Biochemist: The target is a DUF1330 domain-containing protein: MSKAYVVAEIQVTNADAYAEYRPLATASVAQYGGQFLVRGGTRVQKEGRDDAHNEGWRSVLVEFPSLQQAQLWYDSVEYAKAMEIRHANSIGRLFIVEGI

The starting binder is a nanobody, numbered sequentially along its chain: EVQLVESGGGLVQAGGSLRLFCAASGFTFSRRDMAWLRQAPGKRREWVAMISLKGKPYYADSVKDRFTISRDNAKNTVSLQMNSLKPEDTAIYFCAAFGEEGPSPREGQDHWGQGTQVTVSS

Structure prediction before any mutation:
């Protein structure tokens, strides 16, 4: 089965409240067989108009064993609590893509 | 080289207590959230407890009020005190260091120990 990738770009709007997201999200990813490949790593802009993304934005990449597993994680009870914290304390985008 | 070595597992009767230890090396311990997860036979790995780099503890609902996580940054250790143990607590318990945010492939990766077996007999 092809691996799947959760891709997110997040700007934290309340750092203290957001801090609780990290442990809950990380634990839920591990529960569903995921592995973080990028967790706020340095971003080097090469193309496109994205100058604001260099200030306070973080990139996240998580690998899952399959698209089905990634979706089970996103829809899980274990992630739901973390997701509420993320939604309340950050802006950005998150989507899942299937690899080859 | 990052190493996480768990100890303190064993066989205990239901209602008993056990204390797990995790010795960490090869990374800046004080900058990492540390956690315990567990995996029972035939089940997926589940979260048990986490302690933030600032020392704030978090627990899964199933262990809240029975387990206590703590860390000692001077000794690079994290521990899990498990009280009022139940047969459903039987699992391999894994210590984890969660990745730091920011630049560095080594600092951004989660690290896992080999695990220590906890068996709770009824």
């Amino acid at each position: 089965m092809s691996k799947a990738y959760v891709v997110a770009e997040i700007q934290v709007t309340n750092a203290d409240a957001y801090a609780e997201y990290r442990p809950l999200a990380t634990a839920s990813v591990a529960q569903y067989g995921g592995q973080f490949l990028v967790r706020g790593g340095t971003r080097v802009q090469k193309e496109g108009r994205d100058d604001a993304h260099n200030e306070g934005w973080r990139s996240v990449l998580v690998e899952f064993p399959s698209l089905q597993q990634a979706q089970l994680w996103y829809d899980s009870v274990e992630y739901a609590k973390a997701m509420e914290i993320r939604h309340a304390n950050s802006i950005g985008r998150l989507f899942i893509v299937e690899g080859i | 080289e990052v190493q996480l070595v768990e100890s303190g597992g064993g066989l205990v009767q239901a209602g008993g207590s056990l204390r797990l230890f995790c010795a960490a090396s090869g990374f800046t311990f004080s900058r990492r959230d540390m956690a315990w997860l567990r995996q029972a036979p035939g089940k997926r790995r589940e979260w048990v407890a986490m302690i933030s780099l600032k020392g704030k503890p978090y627990y899964a609902d199933s262990v809240k009020d029975r387990f206590t996580i703590s860390r000692d940054n001077a000794k690079n250790t994290v521990s899990l005190q498990m009280n009022s143990l139940k047969p459903e607590d039987t699992a391999i318990y894994f210590c984890a260091a969660f990745g730091e945010e920011g630049p560095s492939p080594r600092e951004g990766q989660d690290h896992w120990g080999q695990g220590t077996q906890v068996t709770v007999s009824s």

Structural biologist: Every structure and binding outcome here is computed, not measured.

Biochemist: What is the expected binding outcome of D33S/E100K?

Structural biologist: Probably greatly diminished binding. In the starting binder, Asp33 in CDR1 forms a salt bridge with target Arg22, while Glu100 in CDR3 only grazes target Arg39. The variant has no reliable pose. Removing two negative charges and adding a positive one near arginines is plausibly unfavorable, though neither mutation can be blamed individually.

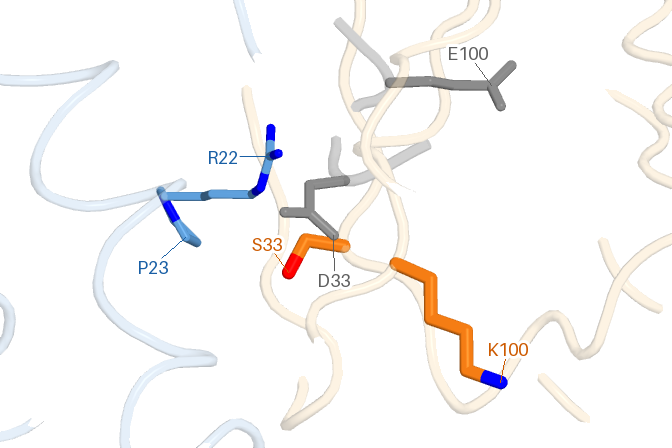
D33S/E100K with target Arg22 and Pro23, showing old side chains in gray, new ones in orange and target residues in blue. Throughout, dashed lines are the polar contacts of just the one model drawn; the discussion ignores those that don't recur across predictions.

Biochemist: Would you expect K56Y/E101W to loosen the binder's hold?

Structural biologist: Yes, the predicted hold loosens. Binder Lys56 in CDR2 pairs with target Glu20, and Glu101 in CDR3 bridges target Arg22 and Arg58. Neutral aromatic rings cannot replace those salt bridges, which may be why no convincing complex emerges.

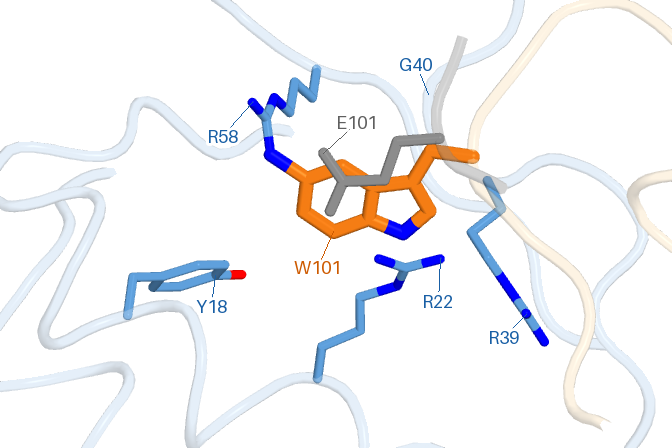
E101W among target residues including Arg22, Arg39 and Arg58.

Biochemist: Would you classify K56D as affinity-enhancing, affinity-reducing or neutral?

Structural biologist: Affinity-reducing, by prediction. The binder's lysine, which pairs with target Glu20, becomes an acid. Attraction presumably turns into repulsion, although the variant's placement is too uncertain to show it.

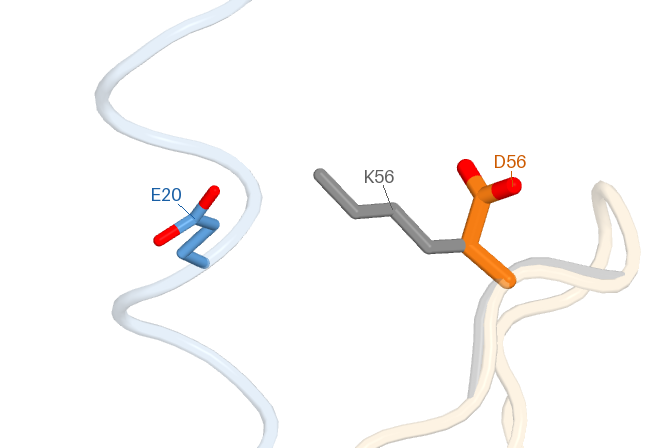
K56D near target Glu20, with the variant laid onto the earlier design's pose.

Biochemist: If the current lead acquires Y58L/D110S, which way does binding move?

Structural biologist: Downward, the prediction says. Binder Tyr58 in CDR2 rests against target Glu20 and Pro23, and Asp110 in CDR3 forms a salt bridge with target Arg39. Leucine lacks the broad ring and serine lacks the charge. Either loss could matter, and there is no dependable pose to inspect.

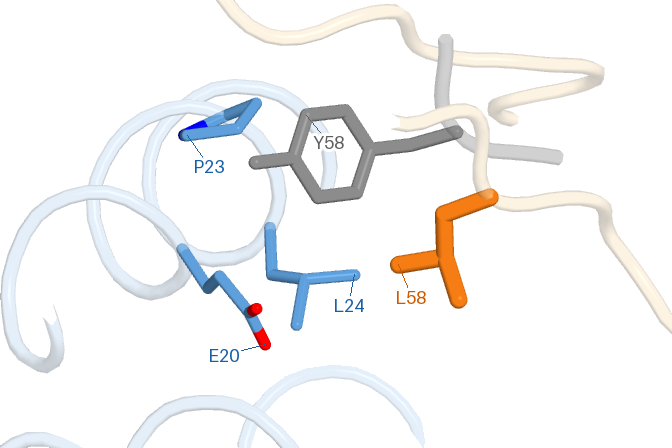
Y58L with target Glu20, Pro23 and Leu24.

Biochemist: Frankly, is G99N/P103Q bad news for binding?

Structural biologist: Yes, predicted binding suffers. In the binder's CDR3, Gly99 makes a backbone hydrogen bond to target Arg39, while Pro103 skims the target loop from Gly40 to Thr42. The variant cannot be placed reliably. Glycine permits unusual backbone angles and proline restricts them, so replacing both may reshape CDR3.

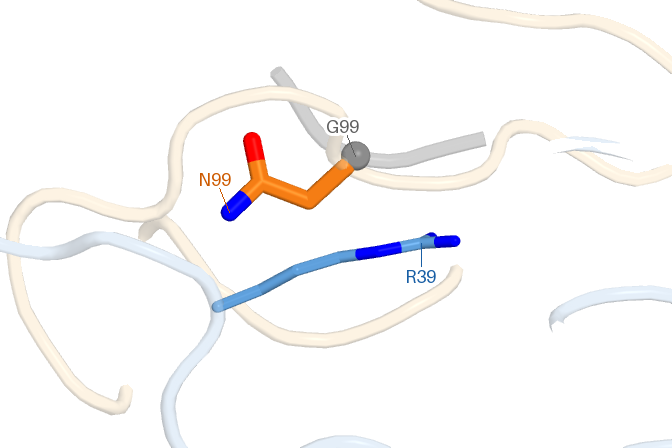
G99N beside target Arg39.

Biochemist: What outcome do you expect from Y58K/P103R?

Structural biologist: Diminished binding is expected. The binder gives up the ring lying against target Glu20 and Pro23, along with the proline by the target's Gly40 loop, and its new contacts are uncertain. Two added positive charges may also suit this arginine-rich site poorly.

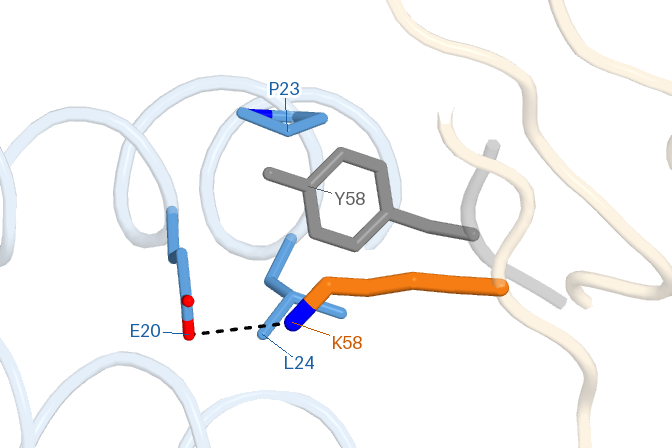
Y58K with target Glu20, Pro23 and Leu24.

Biochemist: Would G108S/D110Q loosen the hold?

Structural biologist: Yes, the modelled hold loosens. Both positions lie in the binder's CDR3, where Gly108 brushes target Arg39 and Asp110 pairs with its charge. Glutamine can hydrogen-bond but cannot make that salt bridge, and no trustworthy pose results. Both variants lacking Asp110 fare worse, which suggests it matters, but each carries a second mutation.

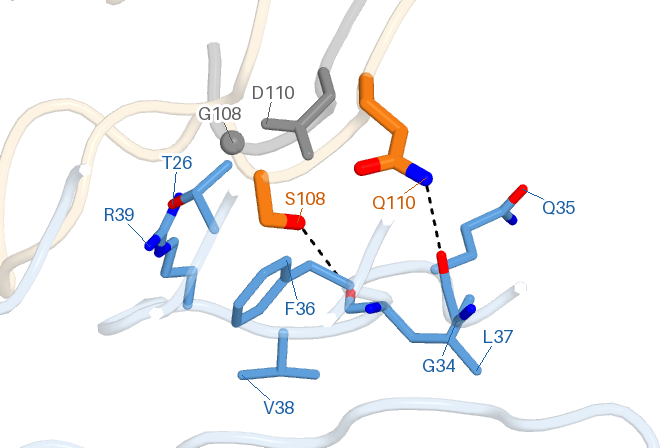
G108S/D110Q with target Thr26 and the stretch from Gly34 to Arg39.

Biochemist: Is P103E affinity-enhancing, affinity-reducing or neutral?

Structural biologist: About neutral, as computed. Binder Pro103 has only glancing contact with target Gly40, Gly41 and Thr42, and glutamate finds no lasting partner. Binder Gly108 gains a backbone hydrogen bond to target Arg39, without a clear benefit. Proline therefore seems dispensable here, but the mutation is not kept.

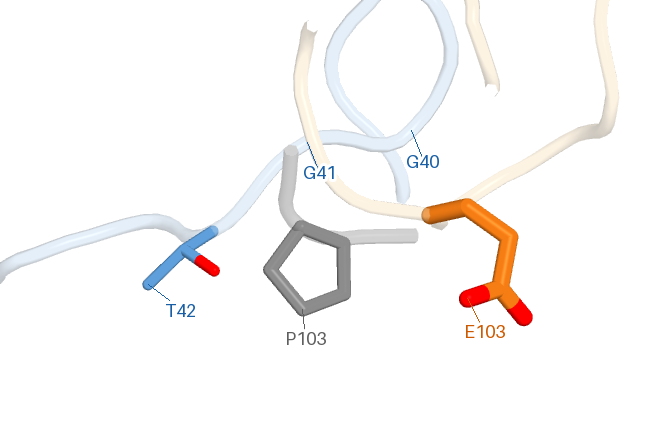
P103E near target Gly40, Gly41 and Thr42.

Biochemist: Suppose the current lead acquires F98Y. Where does binding go?

Structural biologist: Probably nowhere; the prediction stays about flat. Binder Phe98 in CDR3 sits against target Pro23 and Thr26. With the added hydroxyl the pose shifts, and Tyr98 meets target Arg22 and Arg39 instead. Other contacts appear, including a hydrogen bond from binder Arg44 to target Gln35. It looks like an even trade, and the starting design remains the current lead.

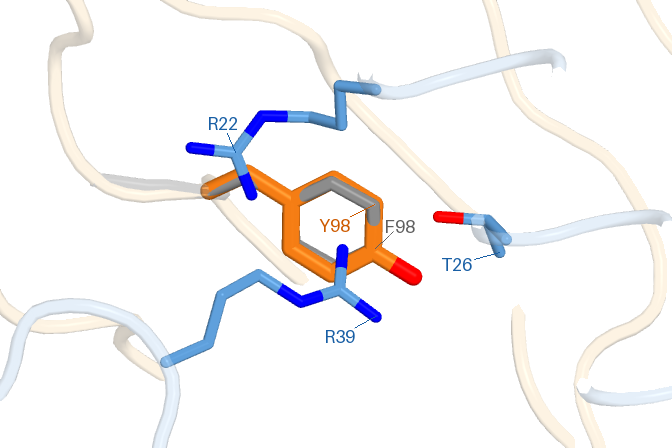
F98Y with target Arg22, Thr26 and Arg39, the old binder laid onto the new pose.

Biochemist: Is G99P bad news for binding?

Structural biologist: Yes, binding is predicted to suffer. Binder Gly99 hydrogen-bonds through its backbone to target Arg39, and proline's ring may constrain that stretch unfavorably. Without a reliable pose, I cannot say whether the bond survives.

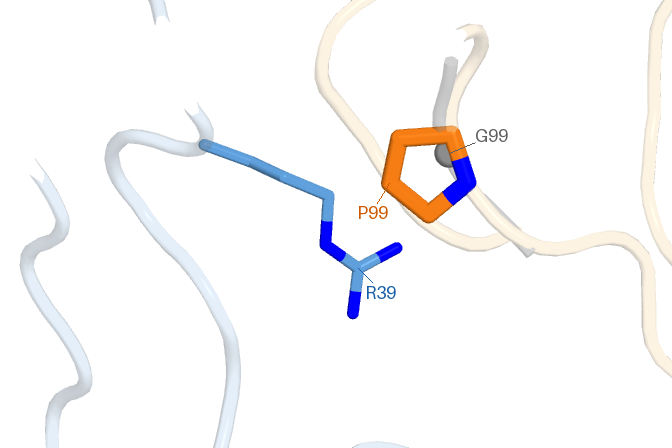
G99P near target Arg39, with the variant laid onto the earlier design's pose.

Biochemist: And the expected outcome of G99Q?

Structural biologist: Probably diminished binding, again with an uncertain placement. Glutamine is far less restrictive than proline, so rigidity alone cannot explain both results. My inference is that the binder needs glycine's small size or backbone freedom to approach target Arg39 well.

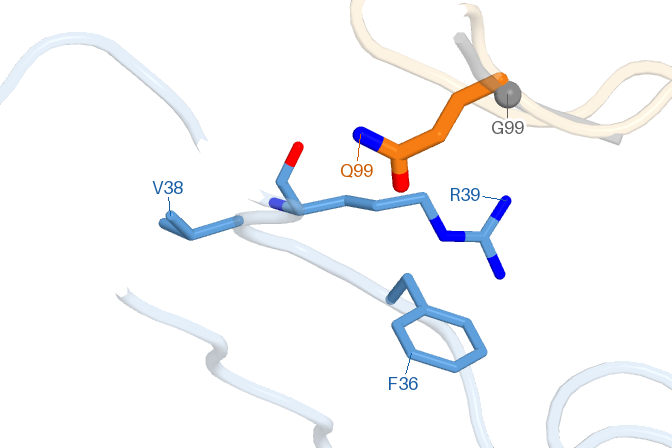
G99Q with target Phe36, Val38 and Arg39, the variant laid onto the earlier design's pose.

Biochemist: Would you expect K54E to loosen the hold?

Structural biologist: No, the predicted hold tightens greatly. Binder Lys54 in CDR2 has no stable target contact, whereas Glu54 forms a salt bridge with target Arg22. Reversing the charge gives that arginine another acidic partner alongside binder Asp33, and may remove some repulsion too. This variant becomes the current lead, so K54E carries forward.

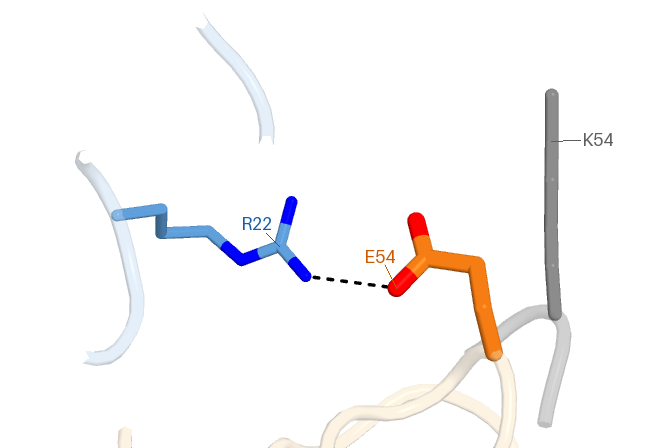
K54E beside target Arg22.

Biochemist: How would you classify Y58M/G99P against that lead?

Structural biologist: Strongly affinity-reducing, by prediction. Binder Met58 still lies against target Glu20, Pro23 and Leu24, but lacks the hydrogen bond that Tyr58 makes to Glu20 in the current lead. Binder Pro99 keeps the backbone bond to target Arg39 and touches target Phe36, while binder Glu101 gains a salt bridge to Arg39. However, the binder's framework residues Leu37, Arg45 and Glu46 lose contacts with target Ala30 and Gln31. Those losses may outweigh the gains, though the two mutations' shares are unclear.

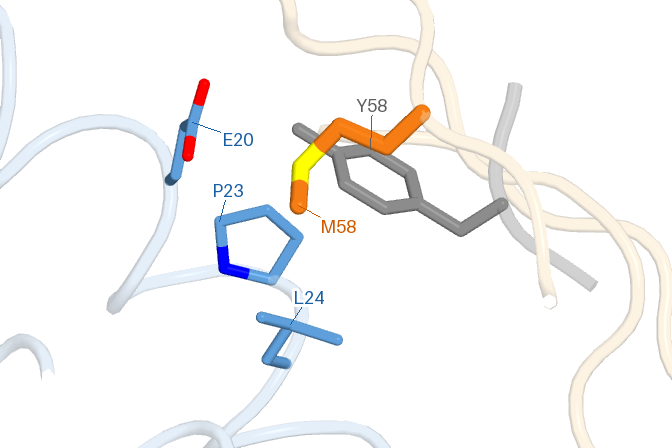
Y58M with target Glu20, Pro23 and Leu24.

Biochemist: If the current lead takes on S52E/P103T, which way does binding move?

Structural biologist: Sharply downward in the prediction. In the binder's CDR2, position 52 trades a faint contact with target Arg22 for one with Ala19, and Thr103 loses proline's light touch on the target loop. The salt bridge from binder Glu54 to Arg22 disappears, as do binder Arg45's hydrogen bond to target Ala30 and Lys56's packing against target Glu20. An extra acid might crowd or repel Glu54, but the threonine could contribute too.

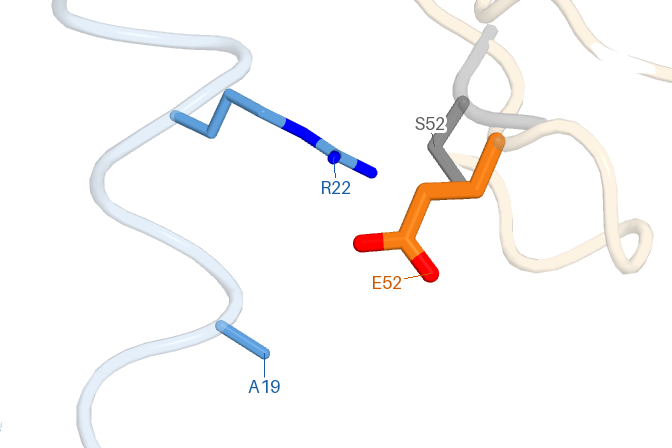
S52E near target Ala19 and Arg22.

Biochemist: Plainly, is K56Y alone bad news?

Structural biologist: Yes, modelled binding suffers. Binder Lys56 lies against target Glu20 and pairs with its charge, while Tyr56 makes no consistent contact. Binder Tyr58 also loses its hydrogen bond to Glu20, and Leu37 its contact with target Ala30. The tyrosine apparently offers nothing in return.

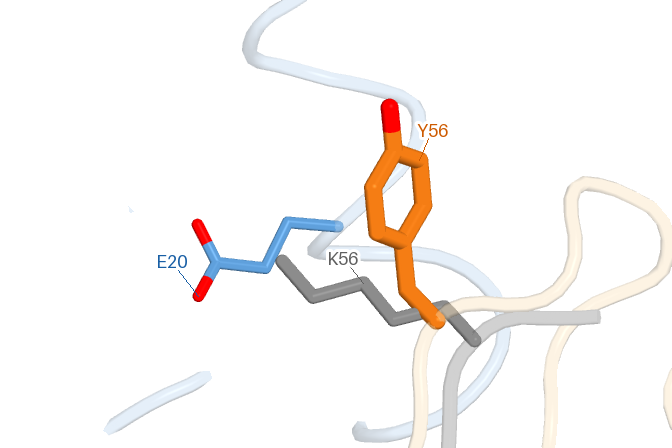
K56Y near target Glu20.

Biochemist: What is the expected outcome of E100D/P103V?

Structural biologist: Probably greatly diminished binding. In the binder's CDR3, the shorter Asp100 grazes target Arg39 just as Glu100 does, and Val103 loses only marginal contact with target Gly40 through Thr42. The contacts do not explain so large a drop.

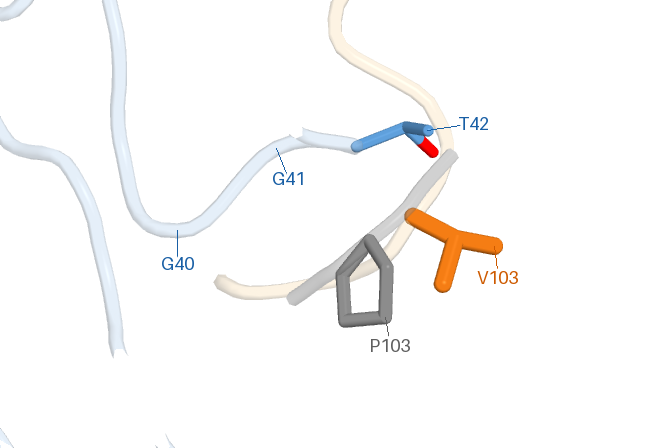
P103V near target Gly40, Gly41 and Thr42.

Biochemist: Would D33Q/E101Y loosen the hold?

Structural biologist: Yes, the predicted hold is far looser. In the current lead, Asp33 forms a salt bridge with target Arg22, while Glu101 forms one with target Arg58 and lies against Arg22 and Arg39. Both replacements are neutral, and no credible pose remains. That fits a need for acids facing these arginines, without isolating either position.

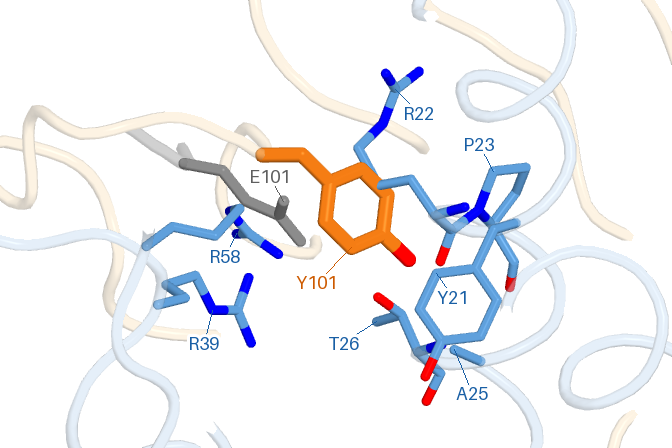
E101Y among target residues including Arg22, Arg39 and Arg58, with the variant laid onto the earlier design's pose.

Biochemist: Is M50I/K56Y affinity-enhancing, affinity-reducing or neutral?

Structural biologist: Affinity-enhancing, as computed, and both mutations are kept. Binder Ile50 in CDR2 touches the same target residues as methionine: Pro23, Leu24 and Ala27. Tyr56 again gives up the salt bridge to target Glu20 without finding a partner, and Tyr58 loses its hydrogen bond there. But binder Asp33 gains packing against target Pro23, and framework Trp47 against target Leu24 and Gln31. Since K56Y alone is worse on the same lead, the credit appears to belong to M50I, at least alongside Tyr56. The branched, less flexible isoleucine may seat this nonpolar patch more snugly.

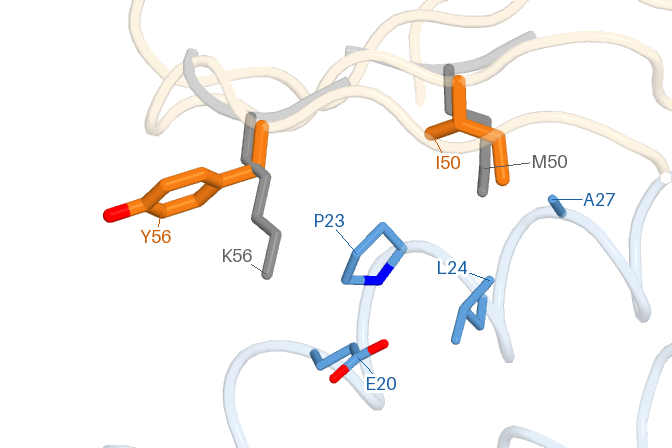
M50I/K56Y with target Glu20, Pro23, Leu24 and Ala27.

Biochemist: Which design is best overall?

Structural biologist: The one carrying M50I/K54E/K56Y, which has a confidently modelled interface and is predicted to bind far better than the start: EVQLVESGGGLVQAGGSLRLFCAASGFTFSRRDMAWLRQAPGKRREWVAIISLEGYPYYADSVKDRFTISRDNAKNTVSLQMNSLKPEDTAIYFCAAFGEEGPSPREGQDHWGQGTQVTVSS

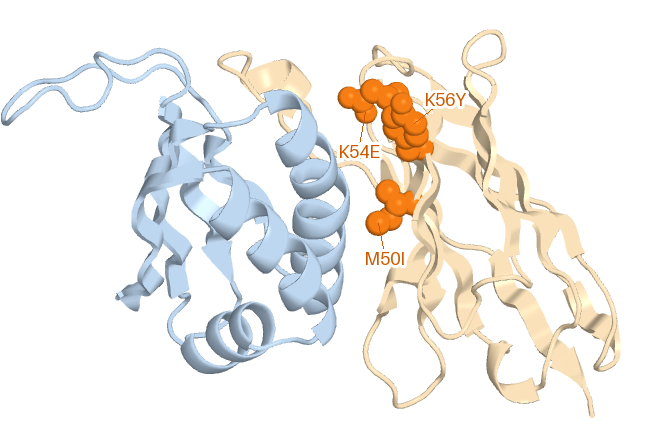
The whole final complex, with the target pale blue, the binder pale orange and the side chains changed by M50I/K54E/K56Y as orange spheres.

Biochemist: So what does this target want from a binder?

Structural biologist: The predictions favor well-placed acids facing its arginines: binder Asp33 and Glu54 for target Arg22, Glu101 for Arg58, and Asp110 for Arg39. Glu54 has the clearest support, since the others change only in double mutants. Binder Gly99 and Gly102 add backbone hydrogen bonds to target Arg39.

They also favor nonpolar and aromatic side chains along the target's helical surface from Pro23 to Gln31. Binder Ile50, Tyr58 and Phe98 cover it, helped by framework Leu37, Trp47 and Trp112. In the starting design, tyrosine at 98 or glutamate at 103 is tolerated without gain.

They argue against replacing binder Gly99, stripping the acids that meet the arginines, or adding positive charge nearby. More acid is not automatically better, as the variant with Glu52 suggests. At binder position 56, opposite target Glu20, lysine beats aspartate and tyrosine as single changes, so Tyr56 should not be copied as an improvement in itself. What the predictions favor most is an acid at 54 and glycine at 99, with close nonpolar packing around position 50.